# Minibinder replacements against Bifidobacterium DNA polymerase III polC-type

Target sequence: MLPDGTLPDDYVVLDLETTGVSWYRDTIIEFGAVKVVDRKPVDTYQQLVNPMRNLNPFITQLTGITPDMLEPAPTLDTVLPDFLRWCGDDAMIGHNIMQFDIKFIDLAAQRILHHAVPNRIIDTLQMSRSMYPQYNRHRLVDLIQRFDIADVEEHRALSDAEQTQMCFEYMRDEQRRRDC

Starting binder sequence: NLSPADKKRYKQLAAERAALQKKYAKLLKAHAKDPGSKKIAKQAQNTKQQIEIPIYLMFEILQ

Folding the sequences together gives this model.
């Protein structure tokens, strides 16, 4: 894990909902993100994406996102450039982002924009594993319980991004306490 | 590192995935011999959708 002094004060926390877990076969159906300036949330982003394919009913069961919600939504070709422009050059933070979200985003960026995403990536799953090796599980739900962060009934991309942002700041503050 | 319980569950999910994949392959073979069968086509579609459940749960365990 990077020392506290290298953690950004300006950043975007993001989370995706997808048609499945396989970045090479599945596609994005929701972006959710929180823009943070000087360690404070200042803006949010939420956008559904029409995947142009049938949705496995298991994904609706898991996410609450229905085919009816996705049908009128813009396609990824429209949404991805808009999302990346909203992010700007800020570091991108997410839970398991290194193994999940960034792979979907990079593949889409290569197809649509003909380049990979250059933003710095910080993974709260990796942070948690480094800081709390006594635990076997480091899911977002485990972190919010351990840090006493309020849970929500519906785990959608924006609410998960908001919880991830709170977890990131909790871990930053804990790292500072350990370094003292 | 996975706990012993998580390792056992992962193995069970992998076996379930493999059994569903085998069932799906048999249904595709049966459909090729009877391409007009709506029953076989529906069974194949349902099995294909079911395969994604253990894939997701196995991914979840590795977090």
């Amino acid at each position: 894990m990077l020392p506290d002094g290298t953690l950004p004060d300006d950043y975007v926390v993001l989370d995706l909902e997808t048609t499945g877990v396989s970045w090479y076969r599945d596609t994005i159906i929701e972006f959710g993100a929180v823009k943070v300036v000087d360690r404070k949330p200042v803006d949010t982003y939420q956008q559904l994406v029409n995947p142009m394919r049938n949705l496995n009913p298991f994904i609706t069961q898991l996410t609450g996102i229905t085919p009816d919600m996705l049908e009128p939504a813009p396609t990824l070709d429209t949404v991805l450039p808009d999302f990346l422009r909203w992010c700007g050059d800020d570091a991108m933070i997410g839970h398991n982002i290194m193994q999940f979200d960034i792979k979907f985003i990079d593949l889409a960026a290569q197809r649509i924009l003909h380049h990979a995403v250059p933003n710095r990536i910080i993974d709260t799953l990796q942070m948690s594993r480094s800081m709390y090796p006594q635990y076997n599980r480091h899911r977002l739900v485990d972190l919010i319980q351990r840090f006493d962060i309020a849970d929500v009934e519906e785990h959608r991309a924006l609410s998960d991004a908001e919880q991830t942002q709170m977890c990131f700041e909790y871990m930053r503050d804990e790292q500072r306490r350990r370094d003292c | 590192n996975l706990s012993p319980a998580d390792k056992k569950r992962y193995k069970q999910l992998a076996a379930e995935r493999a059994a569903l994949q085998k069932k799906y392959a048999k249904l595709l073979k049966a459909h090729a011999k009877d391409p007009g069968s709506k029953k076989i086509a529906k069974q194949a579609q349902n099995t294909k959708q079911q395969i994604e459940i253990p894939i997701y749960l196995m991914f979840e365990i590795l977090q």

Every structure and effect described here comes from computational prediction rather than measurement.

## Step 1: Q63R

Q: Would Q63R in the starting binder, the first parent, be a gain or a loss for binding?

A: A predicted loss. Q63, in the binder's terminal loop, makes a backbone hydrogen bond with target R129. Arginine leaves no reliable bound arrangement, perhaps because nearby target arginines repel it.

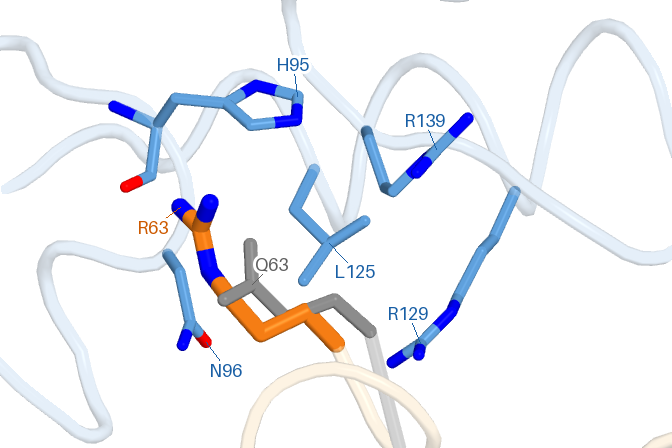
Q63R overlaid on the parent near target R129 and R139, with the old side chain gray, the new one orange and target residues blue. In every panel, a dashed line is a polar contact in that particular model; the text counts only contacts that most of the models share.

## Step 2: I53T

Q: Does I53T confer improved recognition of the target?

A: No, predicted recognition worsens. I53, on the binder's second helix, rests against target F58. With threonine the binder's placement becomes uncertain, suggesting that a smaller, polar side chain covers this aromatic ring poorly.

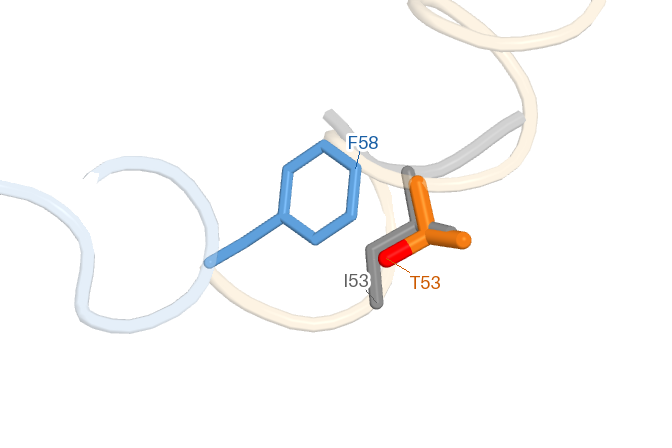
I53T overlaid on the parent beside target F58.

## Step 3: E60Q

Q: Does E60Q raise, lower or preserve binding to the target?

A: It lowers modelled binding. Binder E60, on the second helix, only grazes target R137 and R139, yet glutamine yields no dependable complex. The negative charge may attract those arginines even without close contact.

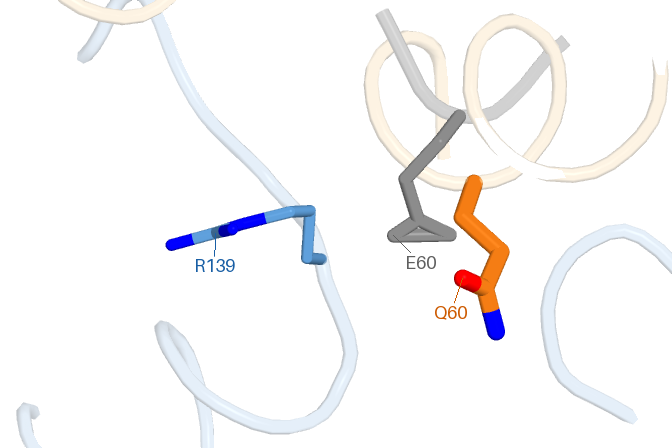
E60Q beside target R139.

## Step 4: Q49W

Q: How does Q49W rate as a modification to binding?

A: Highly beneficial, by prediction, and this variant becomes the parent. Like glutamine, tryptophan at this second-helix position lies against target N56 and P57 and makes a backbone hydrogen bond with N56. Its broad rings probably cover that surface more fully. Elsewhere, binder E60 gains a backbone hydrogen bond with target R137, while binder Y56 loses its packing against target V21.

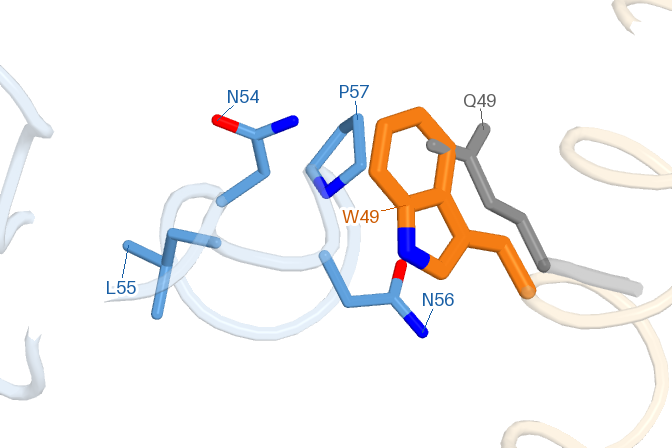
Q49W beside target N54, L55, N56 and P57.

## Step 5: W49T/E52D/F59W

Q: Would W49T/E52D/F59W be a gain or a loss for binding?

A: A large predicted loss, with no trustworthy placement of the binder. Threonine removes the rings covering target N56 and P57, aspartate shortens the acid paired with target R25, and tryptophan enlarges the side chain against target V21 and F100. Any of these could contribute.

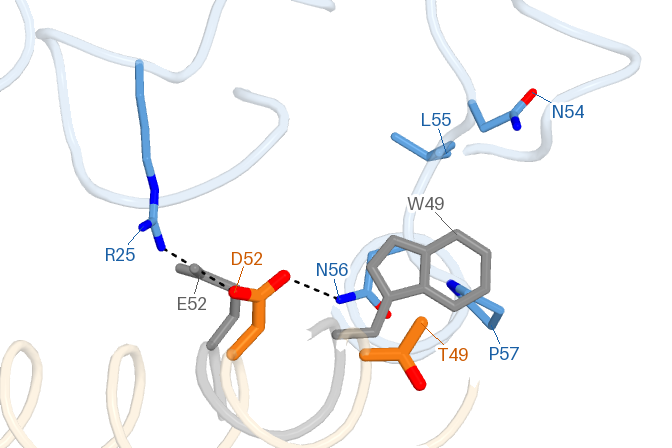
W49T and E52D near target R25, N56 and P57.

## Step 6: D6E/W49A/Y56L

Q: Does D6E/W49A/Y56L improve recognition of the target?

A: No, computed recognition worsens sharply. In the parent, D6 forms a salt bridge with target R137, W49 covers target N56 and P57, and Y56 meets target F58 and L62. The variant has no clear bound position. Losing two aromatic side chains is a plausible cause, but the replacements cannot be judged separately.

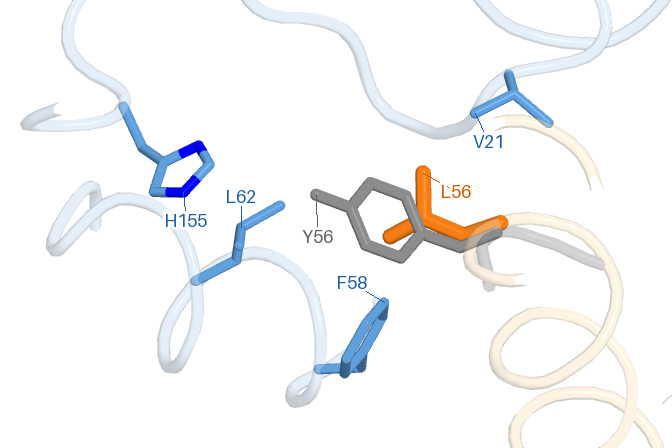
Y56L overlaid on the parent near target V21, F58 and L62.

## Step 7: F59M

Q: Does F59M raise, lower or preserve binding?

A: It greatly lowers predicted binding. F59, late in the binder's second helix, nestles against target V21 and F100. Methionine is also hydrophobic but gives no credible complex, so this patch may need a flat, rigid ring.

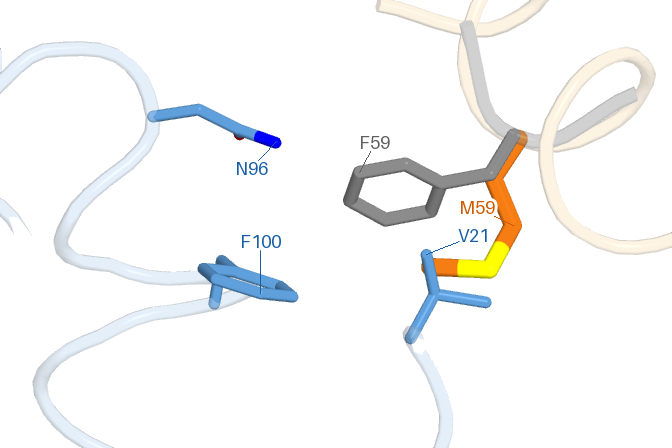
F59M overlaid on the parent near target V21, N96 and F100.

## Step 8: D6W

Q: How does D6W rate as a change to binding?

A: Harmful, the prediction suggests. On the binder's first helix, tryptophan lies against target R137, where aspartate forms a salt bridge. The new packing apparently fails to repay the lost charge pairing.

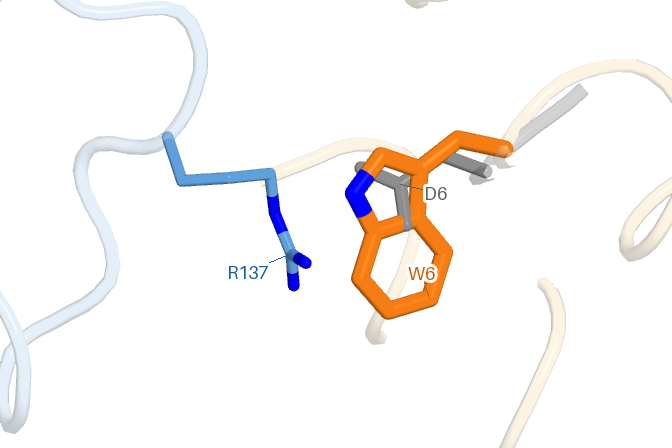
D6W beside target R137.

## Step 9: I61Q

Q: Would I61Q be a gain or a loss for binding?

A: A computed loss. At this second-helix position, isoleucine and glutamine both merely brush target R137, so the contacts do not explain the result.

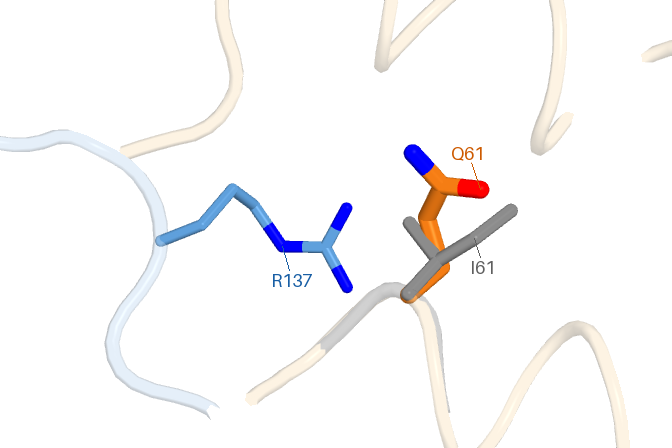
I61Q beside target R137.

## Step 10: I53Q

Q: Does I53Q confer better recognition of the target?

A: No, modelled recognition becomes much worse. The isoleucine against target F58 is gone, and the binder cannot be placed reliably. Both threonine and glutamine fall short here, which points to a need for nonpolar surface.

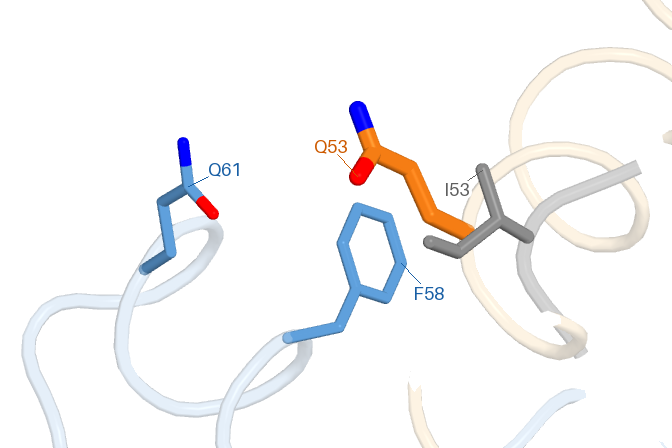
I53Q near target F58 and Q61.

## Step 11: F59L

Q: Does F59L raise, lower or preserve binding?

A: It lowers expected binding steeply. Leucine replaces the ring against target V21 and F100, leaving the complex uncertain. As with methionine, hydrophobic character alone seems insufficient without phenylalanine's shape and reach.

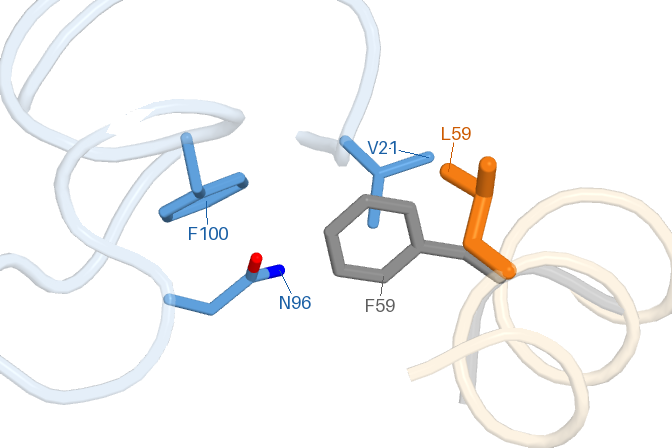
F59L overlaid on the parent near target V21, N96 and F100.

## Step 12: E52Q

Q: How does E52Q rate as a modification to binding?

A: Harmful, according to the prediction. Binder E52, on the second helix, forms a salt bridge with target R25 while sitting near the negatively charged target D26. Glutamine only skims target G20, D26, N56 and F58. Losing the bridge probably costs more than relieving the repulsion saves.

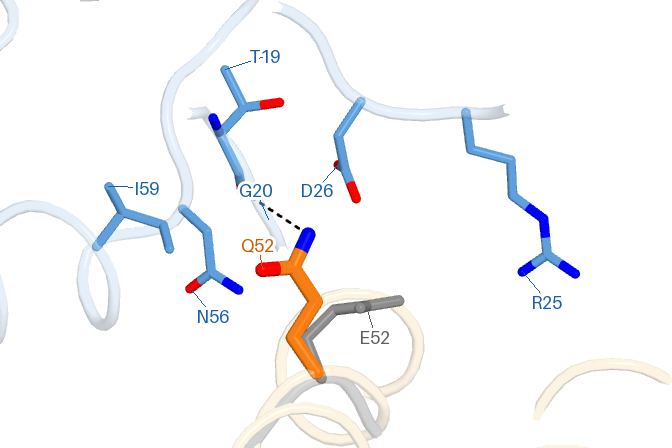
E52Q near target G20, R25, D26 and N56.

## Step 13: L57F

Q: Would L57F be a gain or a loss for binding?

A: A predicted gain, and the parent now carries Q49W/L57F. Leucine at this second-helix position has no lasting target contact, whereas phenylalanine reaches target F58. It likely extends the hydrophobic cluster that binder I53 and Y56 form around that ring.

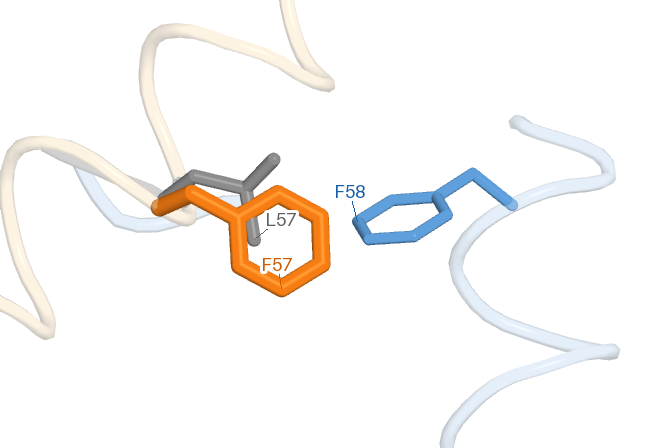
L57F beside target F58.

## Step 14: E52R/F59R/I61S

Q: Does E52R/F59R/I61S improve recognition of the target?

A: No, predicted recognition worsens greatly, and no convincing complex forms. E52R reverses the charge facing target R25, F59R brings a charge to hydrophobic target V21 and F100, and I61S shrinks a side chain near target R137. Each position is sensitive in earlier steps, so the blame may be shared.

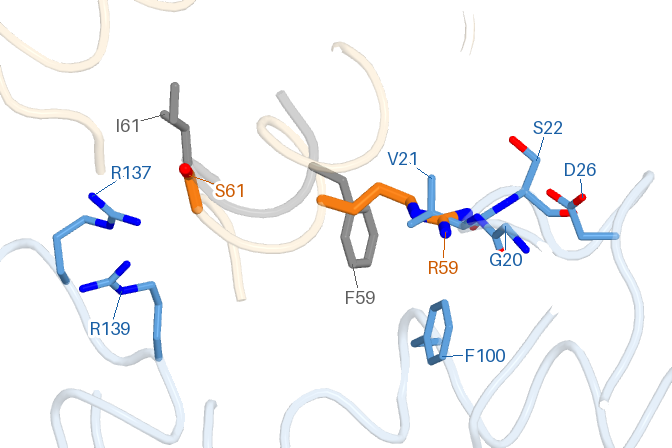
F59R and I61S overlaid on the parent near target V21, F100, R137 and R139.

## Step 15: K33A/I55E/L62K

Q: Does K33A/I55E/L62K raise, lower or preserve binding?

A: It raises computed binding, and all three replacements join the parent. On the second helix, I55 makes only glancing contact with target V21 and R25, whereas E55 forms a salt bridge with R25. Binder E52 gives up its own bridge to R25 and hydrogen-bonds to target N56, while binder W49 adds packing against target N54.

Binder position 33, on the first helix, has no persistent target contact either way, and binder position 62 keeps its backbone hydrogen bond with target R129. The new bridge is one possible explanation, but this step isolates no single replacement.

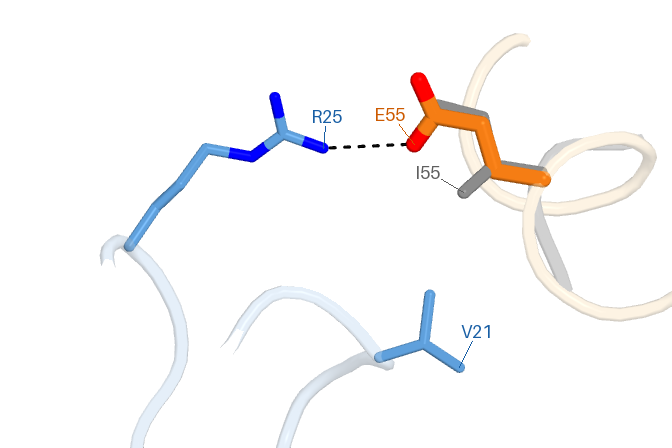
I55E beside target V21 and R25.

## Step 16: W49D

Q: How does W49D rate as a change to binding?

A: Very harmful, by prediction. Tryptophan spans target N54, L55, N56 and P57. Aspartate keeps the backbone hydrogen bond but lies against N56 alone, which suggests that broad coverage is what makes tryptophan valuable.

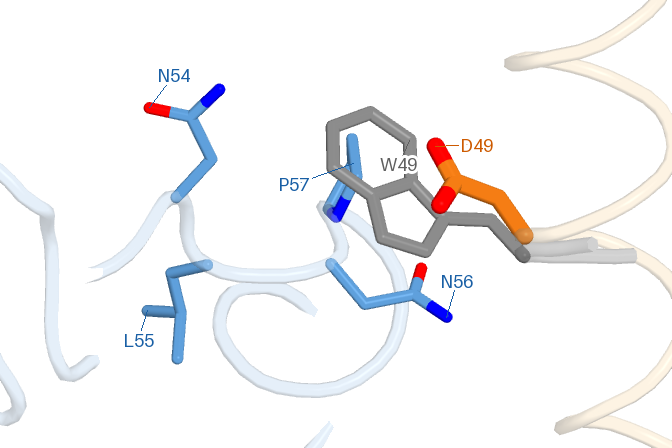
W49D beside target N54, L55, N56 and P57.

## Step 17: E55K

Q: Would E55K be a gain or a loss for binding?

A: A large modelled loss. Lysine meets target V21 and hydrogen-bonds to target S22, but puts a positive charge beside target R25 in place of the salt bridge. Binder W49 also loses its packing with target N54, and binder E52 its hydrogen bond with target N56. The charge reversal probably outweighs the new contacts.

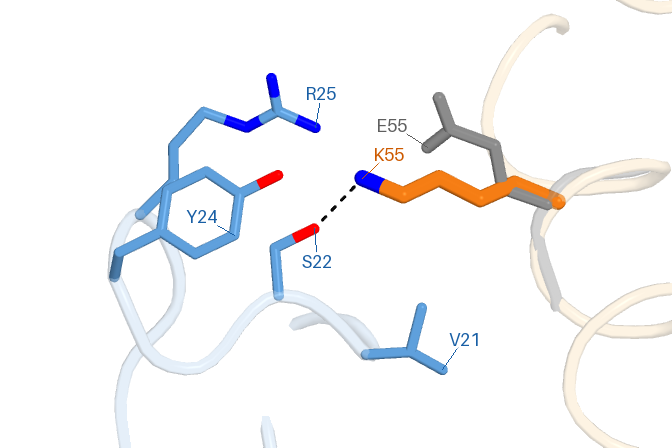
E55K near target V21, S22, Y24 and R25.

## Step 18: A33K/W49H/E55D

Q: Does A33K/W49H/E55D confer improved recognition of the target?

A: No, expected recognition is far worse, and the bound arrangement is unresolved. A33K restores a lysine with no stable target contact in earlier parents. Histidine offers a smaller ring to target N54 through P57, and aspartate has less reach toward target R25. Either could matter, but their effects are not separated.

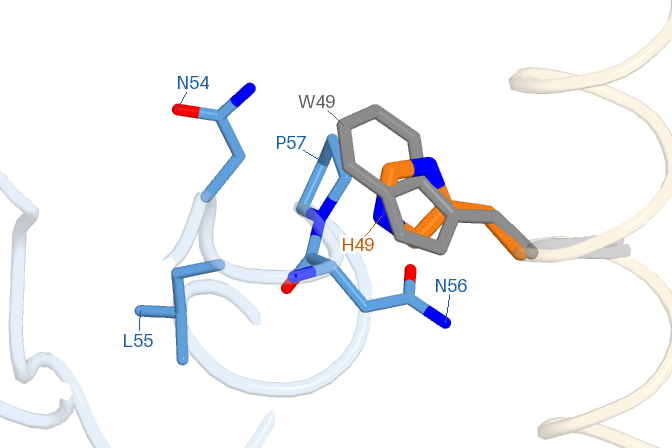
W49H overlaid on the parent beside target N54, L55, N56 and P57.

## Q49W/L57F with K33A/I55E/L62K

The best design overall comes from step 15 and carries K33A/Q49W/I55E/L57F/L62K. It is predicted to bind far better than the starting binder, and its interface is modelled with confidence.

Final binder sequence: NLSPADKKRYKQLAAERAALQKKYAKLLKAHAADPGSKKIAKQAQNTKWQIEIPEYFMFEIKQ

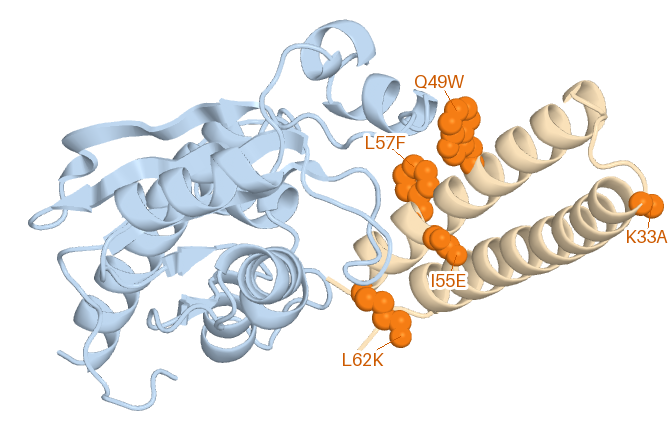
The whole final complex, with the target pale blue, the binder pale orange and side chains that differ from the start as orange spheres.

## What this target wants from a binder

The predictions favor aromatic and nonpolar side chains along the binder's second helix. Tryptophan at 49 covers target N54 through P57. Binder I53, Y56 and F57 gather around target F58, although Y56 is never varied alone. At binder position 59, phenylalanine suits target V21 and F100 much better than methionine or leucine does.

They also favor acids facing the target's arginines: in the final design, binder D6, E55 and E60 pair with target R137, R25 and R139, respectively. Binder E52 hydrogen-bonds to target N56. At the binder's end, K62 and Q63 make backbone hydrogen bonds with target R129 and H138, and Q63 also rests against target L125 and R139.

In the binder, the predictions argue against small side chains at 49, polar ones at 53, nonaromatic ones at 59 and glutamine at 61. They also disfavor removing the negative charge at 6, 52 or 60, or placing a positive charge at 55 or 63.